# A minibinder against a YokU family protein

The target is a YokU family protein from Bacillaceae, possibly just one domain of it. Its binding site spans a cysteine-containing loop region, neighbouring strands and a helical face, mixing aromatic side chains with acidic ones.

Target sequence: MECLWCEEEGAETFLNTVYWELPDGSRSIELKNVPSVKCRACGVDYQEEDIIEKIETQLLLVETKQLPSSVNYEDFIKMPRCLKKNYLK

Starting minibinder, 67 residues: NVTAEVELRARGRTRTVEITFARSAAEKIVRRIREEPHLLPNSKGRGAVNGELARAAEELRITVRPN

Predicted complex (target, then binder):
Amino acid sequence: MECLWCEEEGAETFLNTVYWELPDGSRSIELKNVPSVKCRACGVDYQEEDIIEKIETQLLLVETKQLPSSVNYEDFIKMPRCLKKNYLK
Amino acid sequence: NVTAEVELRARGRTRTVEITFARSAAEKIVRRIREEPHLLPNSKGRGAVNGELARAAEELRITVRPN
């Protein structure tokens, strides 16, 4: 696939461990097994925009007091959302 | 390889992200960071910038250094 950053061919999908800052900036959490991309040409690893949006939307909608410091991506995405936050999409 | 140190300043907060990549790709990567900072990769052990902060950035400073 084409790399988002250098535009060369040779980027491949993989599962990566990443750190994500909460929306309020108070702390970061570790997300394990996040769908990610690694480019062999430039060496950047990254998340595609749709994965970034899924993570950031979930962080806005879950009760952050219930977030562990480290969580598997699939478990994180399945966490229950606050009903009031879901109102906002 | 080279390392870009990206400093973002928004809403009274400052965050720094480092990205390492091939020197030959540096011009394209730096350009993309300036255009779409919300796509900055999150990396282990450096604390990640969230996309809301990146989109709101009032200042974006990029310093590129050799590894």

All structures and binding outcomes here come from computation, and none has been measured. Each mutant is built from, and compared with, the reference: the best design so far, initially the starting one.

## The first helix and the edges of the site

For binding to the target, R32M is predicted to be very harmful. In the binder's first helix, R32 lies against target L4 and W5, hydrogen-bonds to the L4 backbone and forms a salt bridge with E7. The mutant cannot be placed reliably. Methionine keeps a long chain but no charge or hydrogen-bond donor, so the polar tip probably matters.

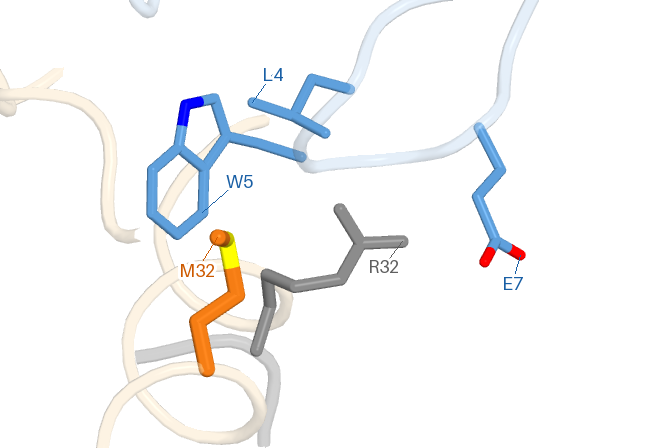
R32M overlaid on the earlier pose near L4, W5 and E7, with the old side chain gray, the new one orange and target residues blue. The close-ups each come from a single predicted structure, whose polar contacts are dashed; the text goes by what most predictions agree on, which may be fewer bonds.

Once R13N is introduced, the modelled interaction persists essentially unaltered. From the binder's second strand, R13 hydrogen-bonds to the backbone of target D24. Asparagine makes no lasting contact, suggesting that this bond is dispensable.

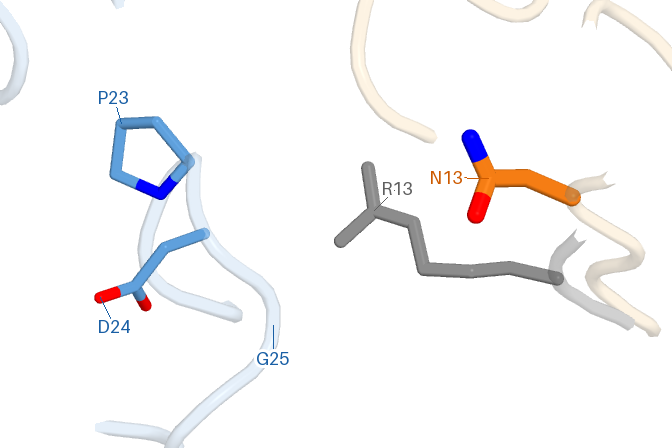
R13N beside target P23, D24 and G25.

Grafting G51S onto the reference leaves its predicted grip about the same. In the binder's second helix, serine keeps glycine's backbone hydrogen bond to target E56 and adds a side-chain one. Binder R55 loses its salt bridge to that glutamate, perhaps cancelling the gain.

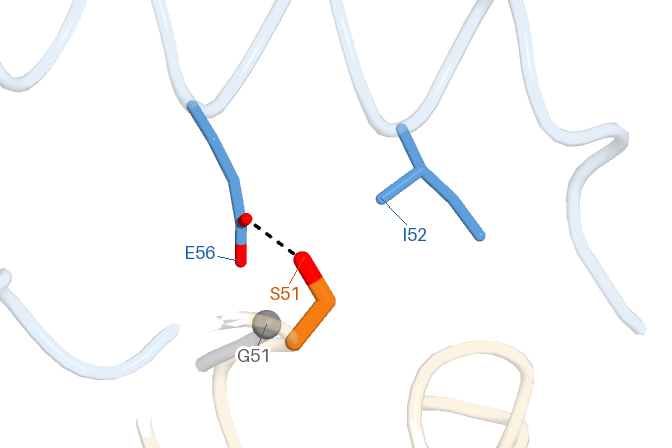
G51S with target I52 and E56.

The K28Q mutant is expected to be the weaker binder. Glutamine in the first helix preserves lysine's packing and backbone hydrogen bond at target C6, but the salt bridge to E7 becomes a neutral hydrogen bond. Positive charge near E7 seems valuable.

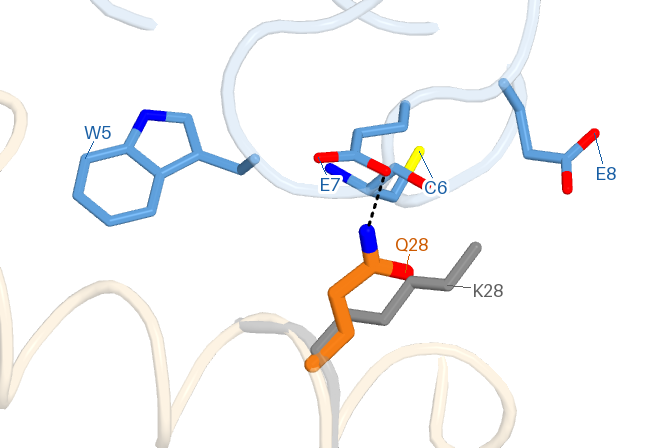
K28Q alongside target W5, C6, E7 and E8.

Together, R32M, A48Q and E52H are predicted to be very harmful. Beforehand, binder loop residue A48 rests on target Y19 and W20, and second-helix E52 grazes E56. No dependable pose emerges for the mutant. R32M did this alone, so we learn little about its companions. The starting design remains the reference.

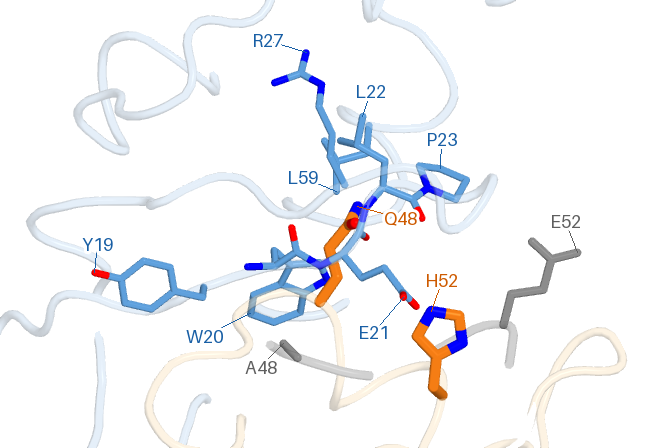
A48Q and E52H overlaid on the earlier pose near target Y19, W20, E21 and P23.

## The long loop and the surrounding scaffold

With N50F, the modelled interaction strengthens. This binder loop asparagine hydrogen-bonds to target E21 and the L22 backbone, whereas phenylalanine finds no consistent partner. Elsewhere, binder I19 meets target V44, binder L40 meets W5, and binder R31 pairs with E7. Meanwhile binder K28 loses its bonds to C6 and E7, and K44 leaves target Y19. The benefit may be indirect, through how the loop settles. This mutant becomes the reference.

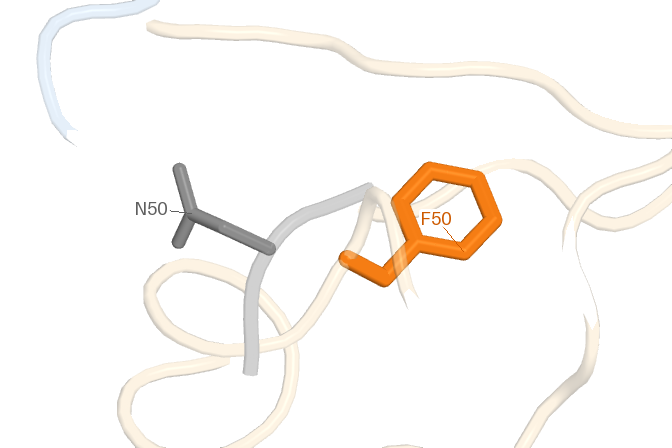
N50F, with the old binder overlaid on the new pose and no target residue near enough to draw.

Adding V64L loosens the predicted grip. Neither side chain, on the binder's third strand, stays in touch with the target. Binder R13 gains a salt bridge to target E21 and A25 reaches C42, while R32 slips off L4. These scattered changes do not readily explain the loss.

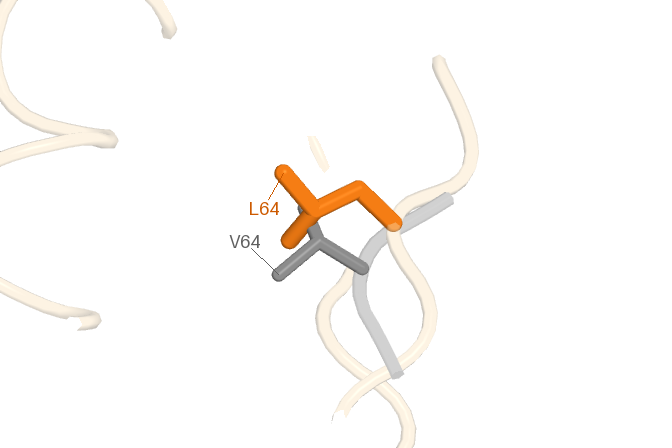
V64L, with no target residue near enough to draw.

The A25L mutant is computed to be a far weaker binder. In the first helix, A25 only brushes target C6 and C42, and with leucine the pose becomes uncertain. A branched side chain may fit poorly so close to those cysteines.

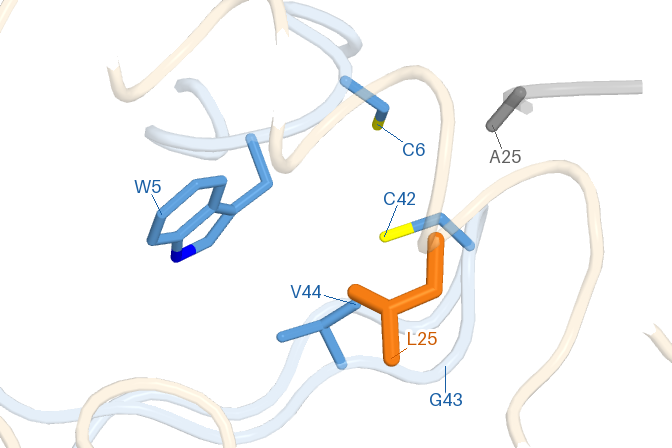
A25L overlaid on the earlier pose near target W5, C6, C42 and V44.

P41V is predicted to harm binding. The binder's loop proline sits against target W5 and Y46, while valine contacts I52 instead. Binder A48 also leaves target W20 and R31 loses E7, although other contacts form at W5 and C6. Proline's rigid ring plausibly both shapes the loop and suits the aromatic surface.

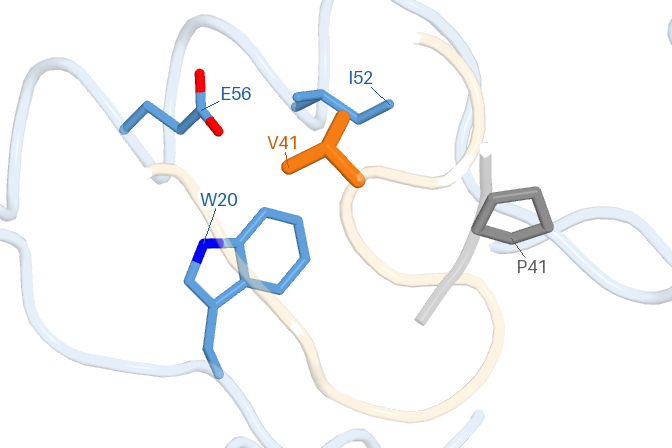
P41V near target W20, I52 and E56, with the old binder overlaid on the new pose.

Once R46V is introduced, the modelled interaction weakens. This loop arginine has no persistent contact, and valine merely skims target Y19. Binder P41 gains target V44 as L40 loses W5, a trade that leaves the cause unclear.

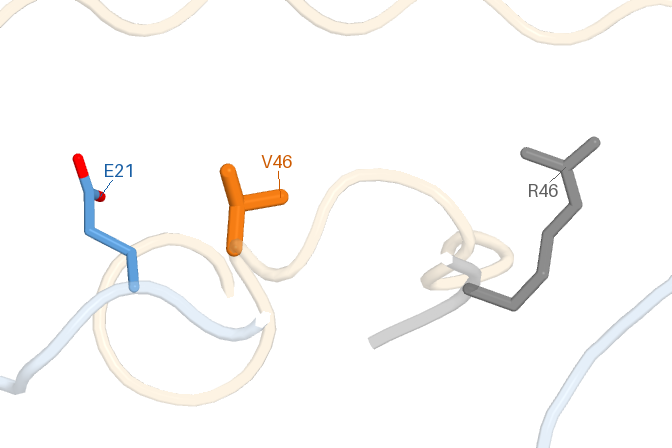
R46V near target E21, with the old binder overlaid on the new pose.

Grafting A48Q, E52H and P66D onto the reference improves its predicted grip. Binder A48 lay against target W20 and I52; glutamine lies along Y19 and hydrogen-bonds to its backbone and to S28. Binder E52 hardly reached target P23; histidine rests against it and bonds through its backbone to E56. Position 66, on the third strand, stays out of contact.

The contacts that binder I19, R31 and L40 gained earlier disappear, while K28 regains its bond to the target C6 backbone. New hydrogen bonds and less negative charge beside an acidic surface could both help, but no edit is isolated. All three are carried forward.

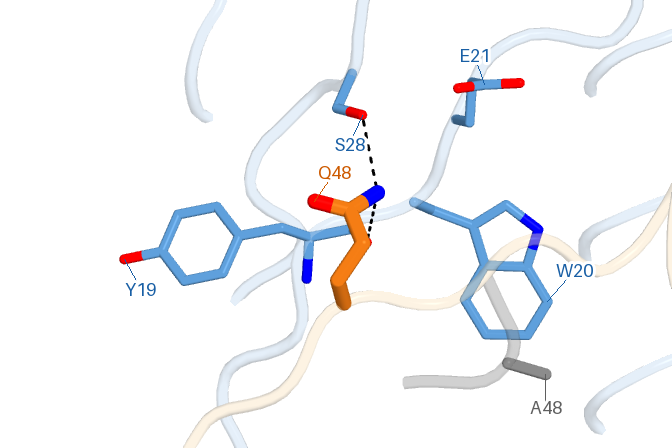
A48Q among target Y19, W20, E21 and S28, with the old binder overlaid on the new pose.

The K44N mutant is expected to be the stronger binder. Neither residue at this loop position holds a contact, but binder P41 now reaches target V44 and binder N42 hydrogen-bonds to N16. Asparagine, which adopts turn conformations readily, may position its neighbours better. This mutant is the new reference.

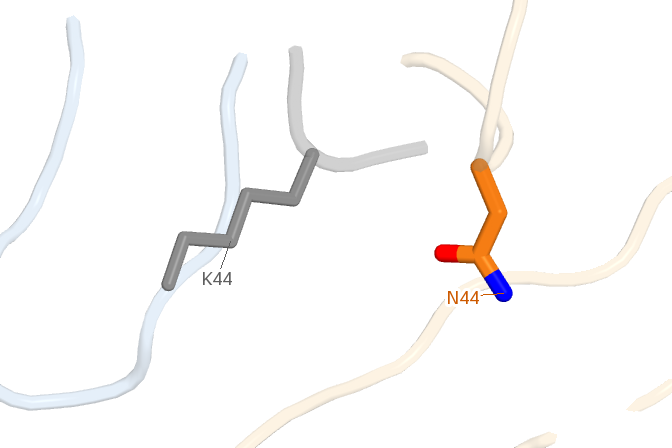
K44N, with the old binder overlaid on the new pose and no target residue near enough to draw.

## The W5 patch and the E21 edge

Combining R13E, L39Y and R46I is predicted to be very harmful. Binder R13's contacts with target D24 and G25 dwindle to a glancing approach, with acid now facing acid. In the loop, L39 touches target L4, W5 and E49, but tyrosine moves to I52 and E56. Isoleucine keeps R46's contact with target Y19. Binder N42 and Q48 also lose hydrogen bonds. Leaving the W5 patch looks costly, though the edits cannot be separated.

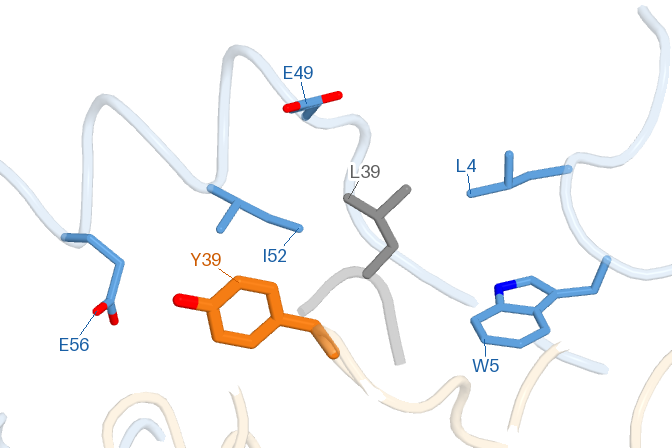
L39Y with target L4, W5, E49, I52 and E56.

With K28W, I29A and G47Y, the modelled interaction weakens sharply, and no reliable pose remains. In the reference, binder K28 engages target C6 and E7, I29 covers W5 and C42, and loop residue G47 pairs backbones with Y19. Lost charge, lost hydrophobic bulk or a crowded loop could each be responsible.

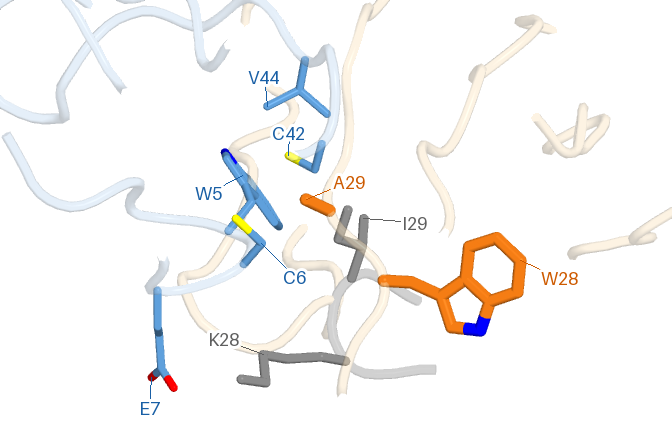
K28W and I29A overlaid on the earlier pose near target W5, C6, E7 and C42.

Putting A25R, R32K and I33M into the first helix leaves the predicted grip roughly unchanged. Lysine retains R32's bonds to target L4 and E7, which methionine could not supply, supporting the need for a positive tip. M33 covers target W5 as isoleucine did. R25 extends over target C6, A41 and C42, while binder K28 loses its C6 hydrogen bond. Size alone therefore seems not to explain A25L; arginine may simply bend away more easily.

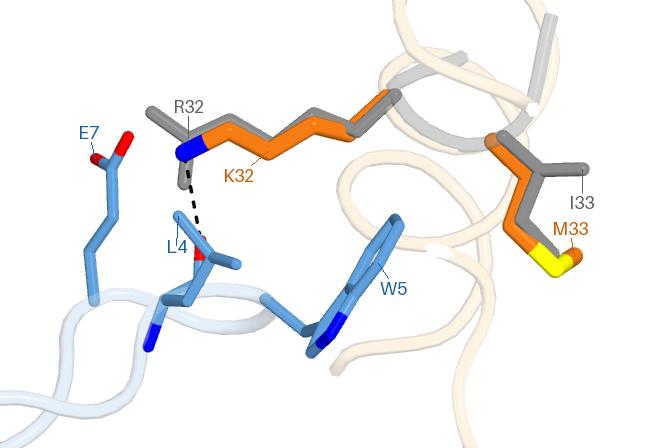
R32K and I33M against target L4, W5 and E7.

The R13H mutant is expected to bind neither more nor less strongly. Histidine gives up arginine's contacts with target D24 and G25, only just reaching D24, and binder H52 trades a hydrogen bond to E56 for bonds to E21 and L22. As with R13N, the arginine appears replaceable.

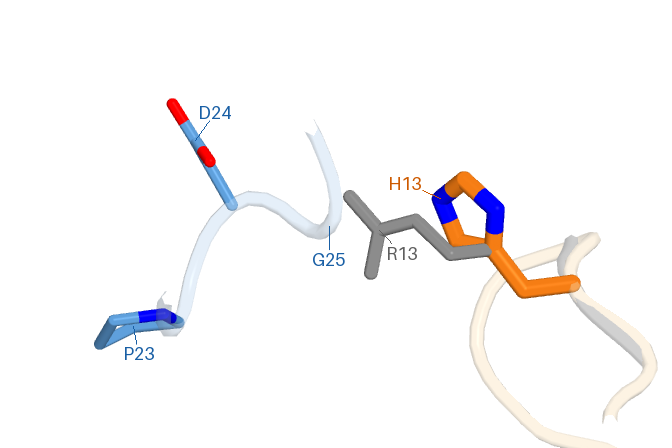
R13H beside target P23, D24 and G25.

R15Y is predicted to be very harmful to binding. On the second strand, R15 forms a salt bridge with target E21, which tyrosine can only lean against. Binder Q48 and H52 lose hydrogen bonds to target Y19 and E56, and a new one from binder R11 to the P23 backbone does not compensate. The charge pair probably steadies this whole edge.

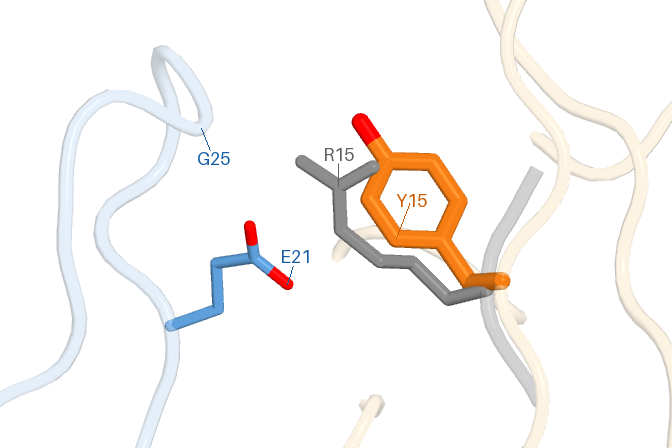
R15Y with target E21 and G25.

Once R13H, I29P and P41H are introduced, the modelled interaction weakens greatly and the pose shifts. Binder H13 again scarcely reaches target D24. P29 keeps target W5 but swaps C42 for C6, and proline is liable to distort the helix. H41 leaves target W5 and V44 for I52, much as valine did. R13H alone was neutral, so suspicion falls on the other two edits.

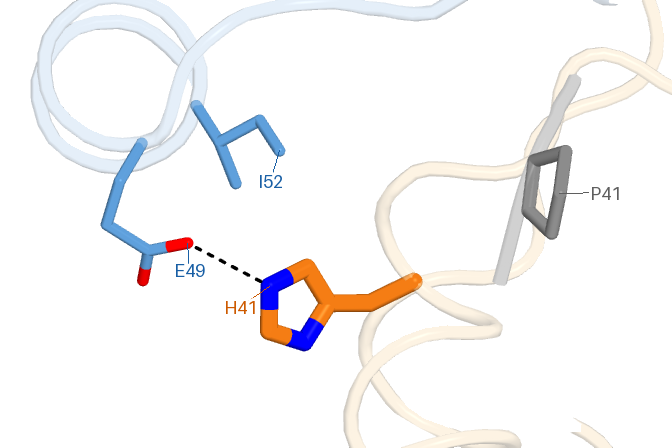
P41H near target E49 and I52, with the old binder overlaid on the new pose.

## What the target wants

The best design carries K44N, A48Q, N50F, E52H and P66D. It is predicted to bind far better than the start, with a confidently modelled interface.

Final sequence: NVTAEVELRARGRTRTVEITFARSAAEKIVRRIREEPHLLPNSNGRGQVFGHLARAAEELRITVRDN

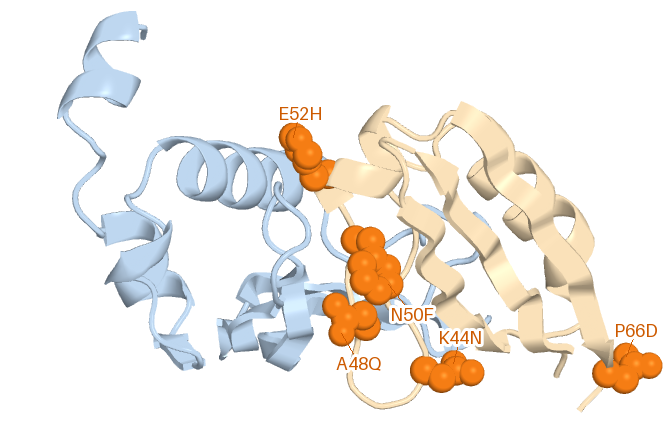
The final complex, with the target pale blue, the binder pale orange and side chains that differ from the start as orange spheres.

The predictions favor positive side chains facing the target's glutamates: binder R15 for E21, and K28 and arginine or lysine at 32 for E7. They favor hydrophobic cover over target W5 from binder I29, L39, P41 and isoleucine or methionine at 33.

They also favor a loop that follows the target's strands. Binder N42 bonds to target N16, D45 and Q47, while binder G47, Q48 and V49 hydrogen-bond along Y19 to E21. Binder F50 ends up against target E21, and H52 against P23, E56 and L60. N44 seems to help indirectly.

Positions 13 and 51 tolerate the neutral polar replacements tried. The predictions argue against removing the charge at 15, 28 or 32, replacing P41, or putting leucine at 25. Even positions with little direct contact need care, as R46V and V64L show.